How does a small helical protein hold on to a surface where a few greasy side chains lie among many charged ones? It has to cover the hydrocarbon without stranding a charge or pressing like against like. That was the problem posed by our target, a transketolase C-terminal domain-containing protein from Acidobacteriota.

Target sequence: MRYPRGNGVGVSVDREPELLEIGKGEILCDGGEIAIVAYGSMVPPSLAAAEHLAKEQIETTVVNARFVKPLDAPLLLALARTKRLIVTVEEAYLAGGFGSAVLELLEENGLQDKVRVVRMGIPDRLITHGDAKLLLAKYGLDADGIYNRVKESIDVLDERRTKPQRVIT

Starting binder, 79 residues: HESLIERLKRLKRRAEEGEVEEVAKELLEILEEMVRKGERISKEASSLIFLIFAIMAEKGFEELDEIAEAYKILRKRRQ

A model of the two together, with the target as the first chain:
């Protein structure tokens, strides 16, 4: 599904994201216990994945991070406090990337154990050549790949929920 | 007379206007009362509560943990 754009020729669609200032992210849709946080070229496929998940009654929040530096720390920490899963999606190497910065932020604020973070991006141990679209599909950096990764991550979290570890009392 | 949704929309506007301390107190009271009473919230209410939370965070309000915990309890009840 194509995402609508602003006032272009013959295209006029819903344009009500929560627009934020420089260094601030943008909440594109809201719901549920799951957040997908993307920027740049990964925003449209993230929205498509969220739409697919919604058809299965899985509500997700989609955030356009807008800026990799500086991070919108207040928004990301708000997500960490309220969501059970954050999936970051970037068309970049995972090592030293946006997802890594999010992990560092959560650790620095003592929130690393409050939310599961799953990072999607290009593995740092692979040599990548050729067409960018083939590379994105290979690493699941498209709507189907994001959808599948979210579903897989939910399944992992649900298994942990139904068999919680006991703490010595 | 005011419905929960209308009340949350008013709180959202007040948070946008910078009244974050007052909004946080009122929101926490609402959420704690609902938790205590075993109440459930609609999808729309859940979304508004999260948006208010995000706005307060963006405006630098730091005392969010109690609100977040109450919110998570109520959201879990929706299922």
């Amino acid at each position: 599904m194509r995402y609508p754009r602003g006032n272009g020729v013959g295209v006029s669609v819903d344009r009500e994201p929560e627009l934020l200032e420089i260094g601030k992210g943008e909440i594109l849709c809201d719901g549920g216990e799951i957040a997908i946080v993307a920027y740049g070229s990964m925003v449209p496929p993230s929205l498509a994945a969220a739409e697919h998940l919604a058809k299965e009654q899985i509500e997700t929040t989609v955030v356009n991070a807008r800026f990799v530096k500086p991070l919108d720390a207040p928004l990301l920490l708000a997500l960490a406090r309220t969501k059970r899963l954050i999936v970051t999606v970037e068309e970049a190497y995972l090592a030293g990337g946006f997802g890594s910065a999010v992990l560092e932020l959560l650790e620095e604020n003592g929130l690393q154990d409050k939310v599961r973070v799953v990072r999607m991006g290009i593995p740092d141990r692979l040599i990548t050549h050729g067409d960018a679209k083939l590379l994105l599909a290979k690493y699941g950096l498209d709507a189907d790949g994001i959808y599948n990764r979210v579903k897989e991550s939910i399944d992992v979290l649900d298994e942990r929920r139904t068999k919680p570890q006991r703490v010595i009392t | 007379h005011e419905s929960l949704i209308e009340r949350l929309k008013r709180l959202k506007r007040r948070a946008e206007e910078g009244e974050v301390e007052e909004v946080a107190k009122e929101l926490l009271e609402i959420l704690e009362e609902m938790v205590r009473k075993g109440e459930r919230i609609s999808k729309e209410a859940s979304s508004l509560i999260f948006l208010i939370f995000a706005i307060m965070a963006e405006k630098g309000f730091e005392e969010l943990d109690e609100i977040a915990e109450a919110y998570k309890i109520l959201r879990k009840r929706r299922q």

Every structure here was computed, and every verdict on binding came from those models, with nothing measured.

The binder began with its third and fourth helices against the target. Helix 3 lay across the target's I27, P74, A78, L79 and T82, while binder side chains around that patch formed salt bridges with the target's E59 and R81. Each trial made one or more swaps in the parent, meaning the best design up to that point.

## Trial 1: E58T+R78L

E58T+R78L gave a far worse predicted binder. In the parent, E58 on helix 3 rested against the target's K24, close to the like charge of D72, and R78 on helix 4 formed a salt bridge with the target's E59. The variant had no reliable placement on the target. Both swaps removed a charge, and leucine could not replace the bridge, but we could not divide the blame between them.

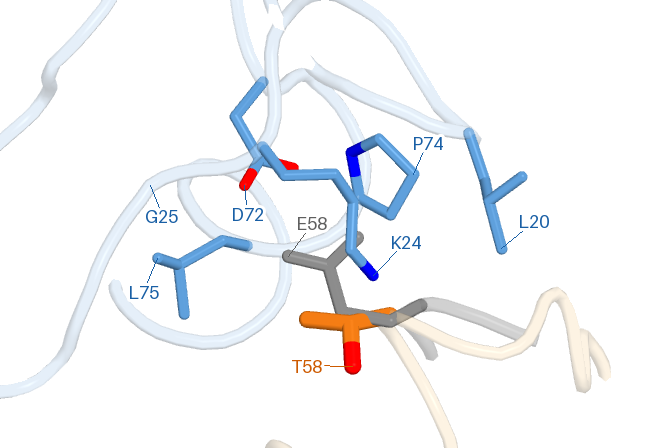
E58T, with the old side chain in gray, the new one in orange and target residues, including K24, D72 and P74, in blue. These views use one predicted model apiece and draw its polar contacts as dashes; a bond that most other predictions lack is treated as absent in the text.

## Trial 2: F53I

With F53I included, the binder was predicted to outbind the parent. The phenylalanine on helix 3 had touched the target's A78, R81 and T82. Isoleucine touched only T82, and the binder shifted. So fewer contacts went with a better result, perhaps because a compact aliphatic group let the helix settle more comfortably than a ring did. This became the parent.

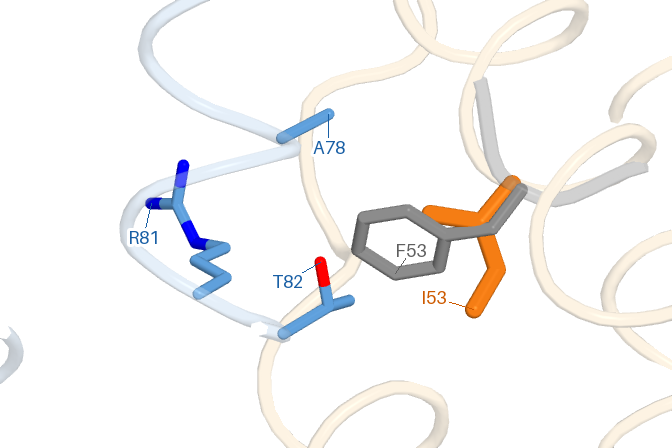
F53I beside the target's A78, R81 and T82.

## Trial 3: E58Y

The E58Y variant was expected to lose a great deal of affinity. In the new parent, E58 formed a salt bridge with the target's K24, though it still sat near D72. Tyrosine merely lay against K24. In this setting, the ring apparently gained too little to pay for the lost ion pair, and we kept the parent.

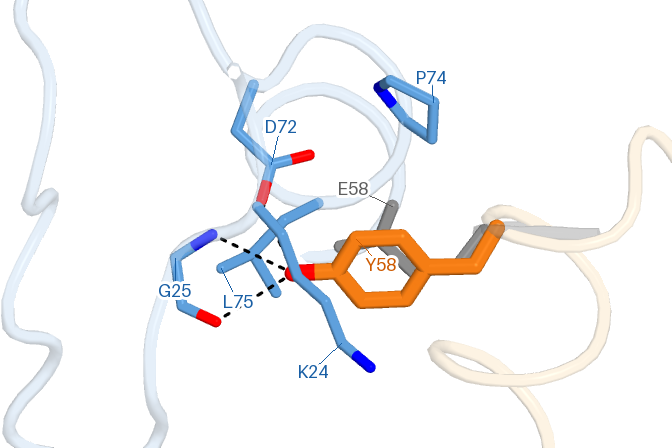
E58Y among the target's K24, D72 and P74.

## Trial 4: K43L

When K43L was made, modelled recognition of the target deteriorated sharply. K43, on helix 3, had leaned on the target's E59, and with leucine there the model could not settle on a binding position. Leucine offered hydrocarbon but no positive charge, probably a poor trade beside a carboxylate.

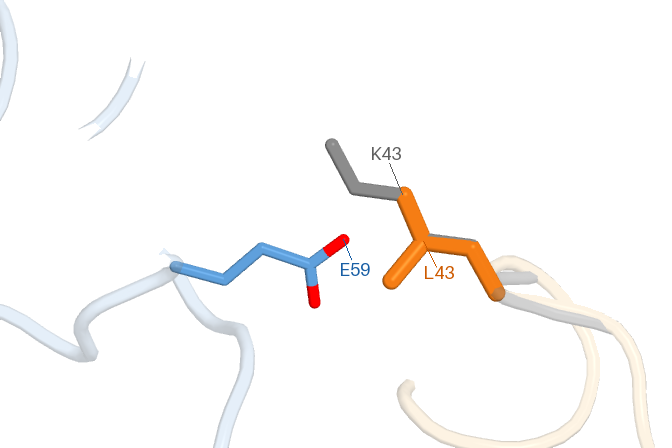
K43L near the target's E59, with the variant laid onto the parent's pose.

## Trial 5: K12H

K12H made for a far worse binder in the prediction. This position lay on helix 1, and neither lysine nor histidine held a steady contact with the target. Yet the binder moved: its E58 picked up the target's P74, while its K43 left E59 and its F50 left D30. The contacts did not reveal how the swap caused that.

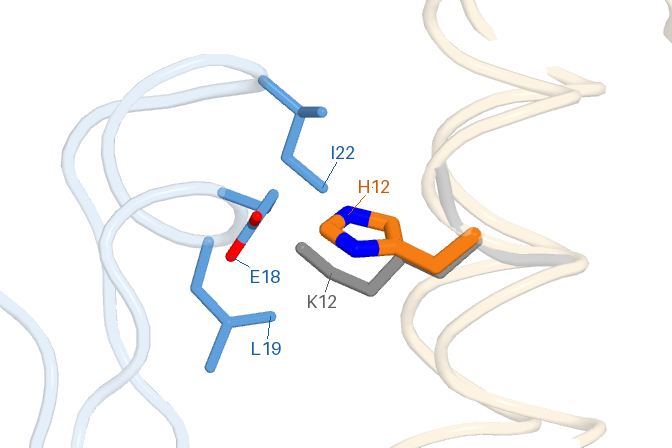
K12H and the target's E18, L19 and I22, with the old binder laid onto the new pose.

## Trial 6: A57V

Carrying A57V, the binder was computed to fall far short of the parent. The alanine on helix 3 had sat against the target's P74, and the valine variant found no convincing fit. Two extra methyl groups may have been too much where the helix came so close to the proline ring.

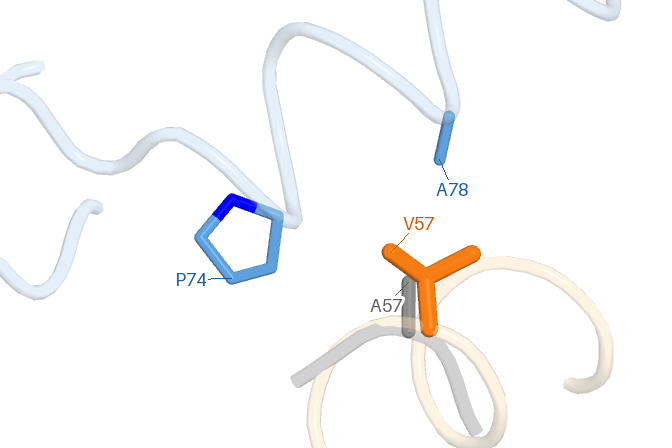
A57V next to the target's P74 and A78.

## Trial 7: I55M

The I55M variant lost much of its predicted affinity. I55, on helix 3, had no lasting target contact, whereas the longer methionine reached the target's I22. The binder also shifted, bringing its L51 onto L19 and its F50 onto L75 and A78. Meanwhile F50 gave up D30 and T82, and K43 gave up E59. The new hydrophobic contacts seemed to come at the cost of a better seating.

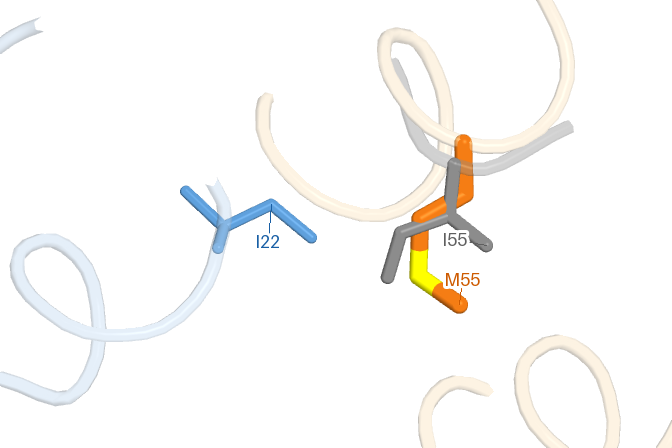
I55M and the target's I22, with the old binder laid onto the new pose.

## Trial 8: A68Q+R78K

Once A68Q+R78K was introduced, predicted recognition fell steeply. On helix 4, A68 had nestled against the target's R81 and R78 had paired with E59. No dependable complex emerged for the variant. Glutamine might have crowded R81, or lysine, although still positive, might have reached E59 less well than arginine. The trial could not separate these ideas.

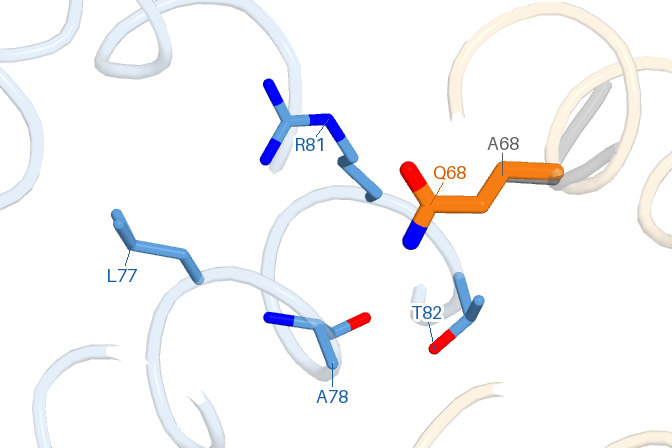
A68Q near the target's A78, R81 and T82, with the variant laid onto the parent's pose.

## Trial 9: S47M+D65P

S47M+D65P yielded a much poorer modelled binder. S47 on helix 3 had hydrogen-bonded to the target's D30, and D65 on helix 4 had formed a salt bridge with R81. The variant's position on the target was uncertain. Neither new side chain could reproduce the old polar link, and proline can also strain a helix, so either swap could have done the damage.

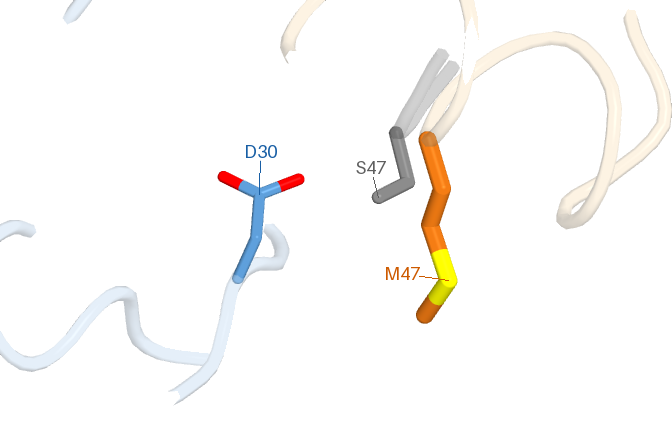
S47M facing the target's D30, with the variant laid onto the parent's pose.

## Trial 10: Y71S

With Y71S in place, the binder was expected to trail the parent by a wide margin. Y71 had reached from helix 4 to cover the target's T82, and the serine variant could not be placed with any assurance. Serine kept a hydroxyl but lost the ring, which suggested that the tyrosine's bulk and reach mattered.

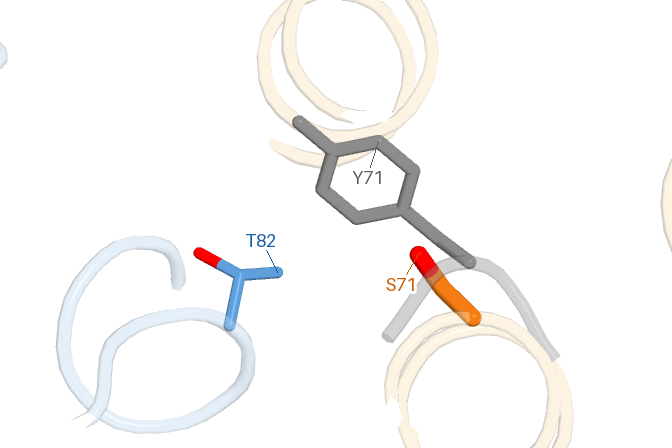
Y71S beside the target's T82.

## Trial 11: K12Y

The K12Y variant was predicted to lose affinity, though less drastically than the histidine variant. Again, neither the old nor the new side chain on helix 1 engaged the target steadily. Lysine may have served the binder's own fold or overall charge, but the contacts left the loss unexplained.

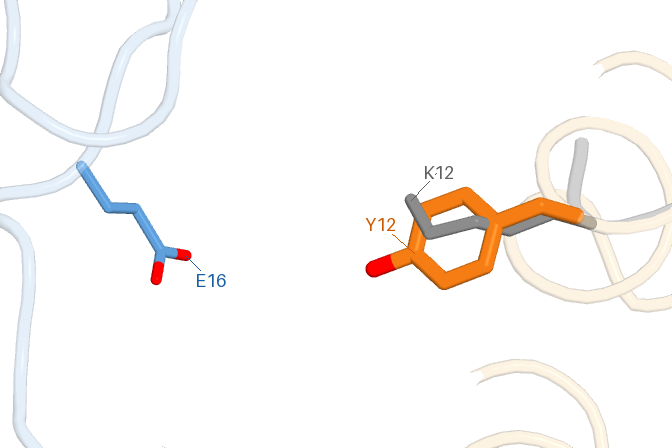
K12Y with the target's E16.

## Trial 12: I53H

Under I53H, computed recognition deteriorated badly. The parent's isoleucine had lain on the target's T82, and with histidine no clear binding arrangement remained. Of the three side chains seen at this helix 3 position, the aliphatic one fared best and the polar ring worst. The spot seemed to prefer something compact and nonpolar.

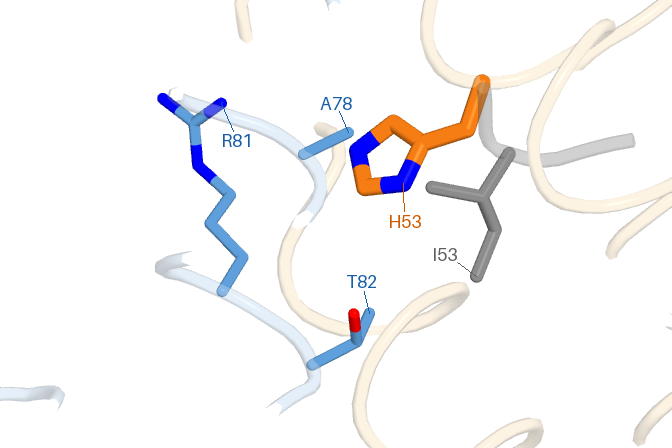
I53H by the target's A78, R81 and T82.

## Trial 13: A54V+E58Y

A54V+E58Y produced a better predicted binder. On helix 3, A54 had only grazed the target's I27, L75 and A78, while valine sat firmly on I27 and L75. Y58 gave up the salt bridge to K24, but now lay against K24, D72 and P74 and hydrogen-bonded to D72, turning a like-charge neighbor into a partner.

Recall that E58Y alone had fared far worse in this same parent, so adding valine made the difference. It plausibly filled a hydrophobic gap and steadied the helix where tyrosine could engage. A54V was never tried alone, which left the tyrosine's own worth unknown. Both swaps went into the new parent.

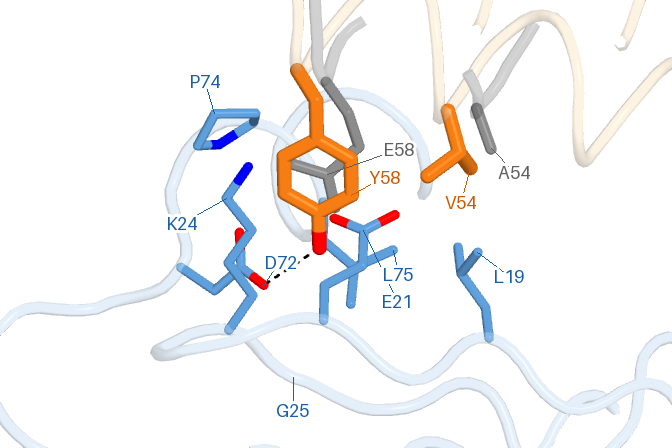
E58Y and A54V, with target residues including K24, D72, P74 and L75.

## Trial 14: R75E

With R75E added, the binder was modelled to outbind the parent. R75 on helix 4 had hydrogen-bonded to the backbone of the target's G32 and T82 and touched G32 and E33, but it sat near the positive K83. Glutamate kept only the G32 contacts and had its own like-charge neighbor in E59.

The binder shifted as well. Its K43 gained a salt bridge and a backbone hydrogen bond with the target's D30, and its K76 met E33. Relief from K83, together with these new contacts, probably outweighed the costs. This swap was carried forward.

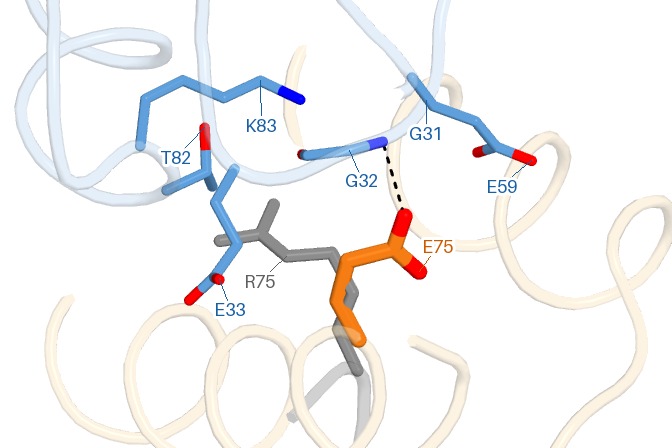
R75E among the target's G32, E33, E59, T82 and K83.

## Trial 15: F50Q

The F50Q variant was expected to bind far more weakly. From helix 3, F50 had spanned the target's I27, D30, L79, T82 and K83. Glutamine made just a hydrogen bond to T82, and the binder moved. One polar link was apparently no substitute for a ring covering so much hydrocarbon, and the parent stayed.

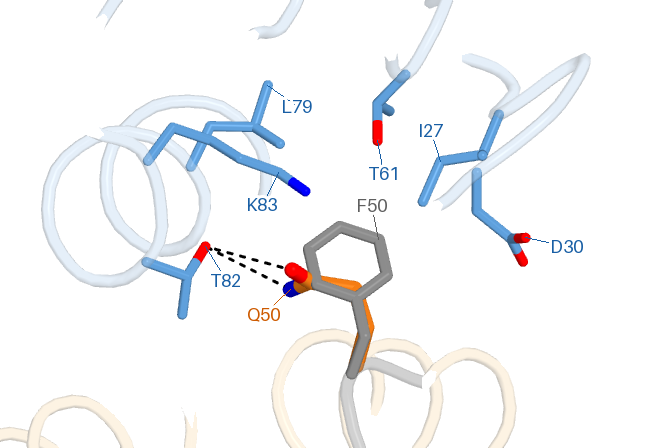
F50Q over the target's I27, D30, L79, T82 and K83.

The best design overall was therefore F53I+A54V+E58Y+R75E, predicted to bind far better than the start, with a confidently modelled interface.

Final binder: HESLIERLKRLKRRAEEGEVEEVAKELLEILEEMVRKGERISKEASSLIFLIIVIMAYKGFEELDEIAEAYKILEKRRQ

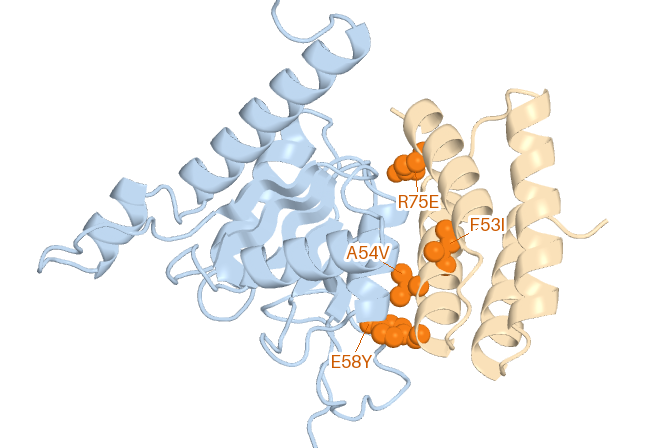
The final complex, with the target in pale blue, the binder in pale orange and the side chains that differ from the start as orange spheres.

So what did this target want? The predictions favored a nonpolar center on helix 3, sized position by position: a broad ring at 50 over the target's I27 and L79, a compact aliphatic group at 53 on T82, valine at 54 on I27 and L75, and a small alanine at 57 against P74. Tyrosine at 58 was favored only alongside V54, and a large side chain at 71 helped cover T82.

Around that center, they favored lysine at 43 by the target's D30 and glutamate over arginine at 75. The best design also kept S47, D65, A68 and R78, although none was tested singly. The models argued against polar swaps at 50 and 53, more bulk at 57, less at 71, methionine at 55, and replacing K12 with a ring, even though that lysine made no steady contact with the target.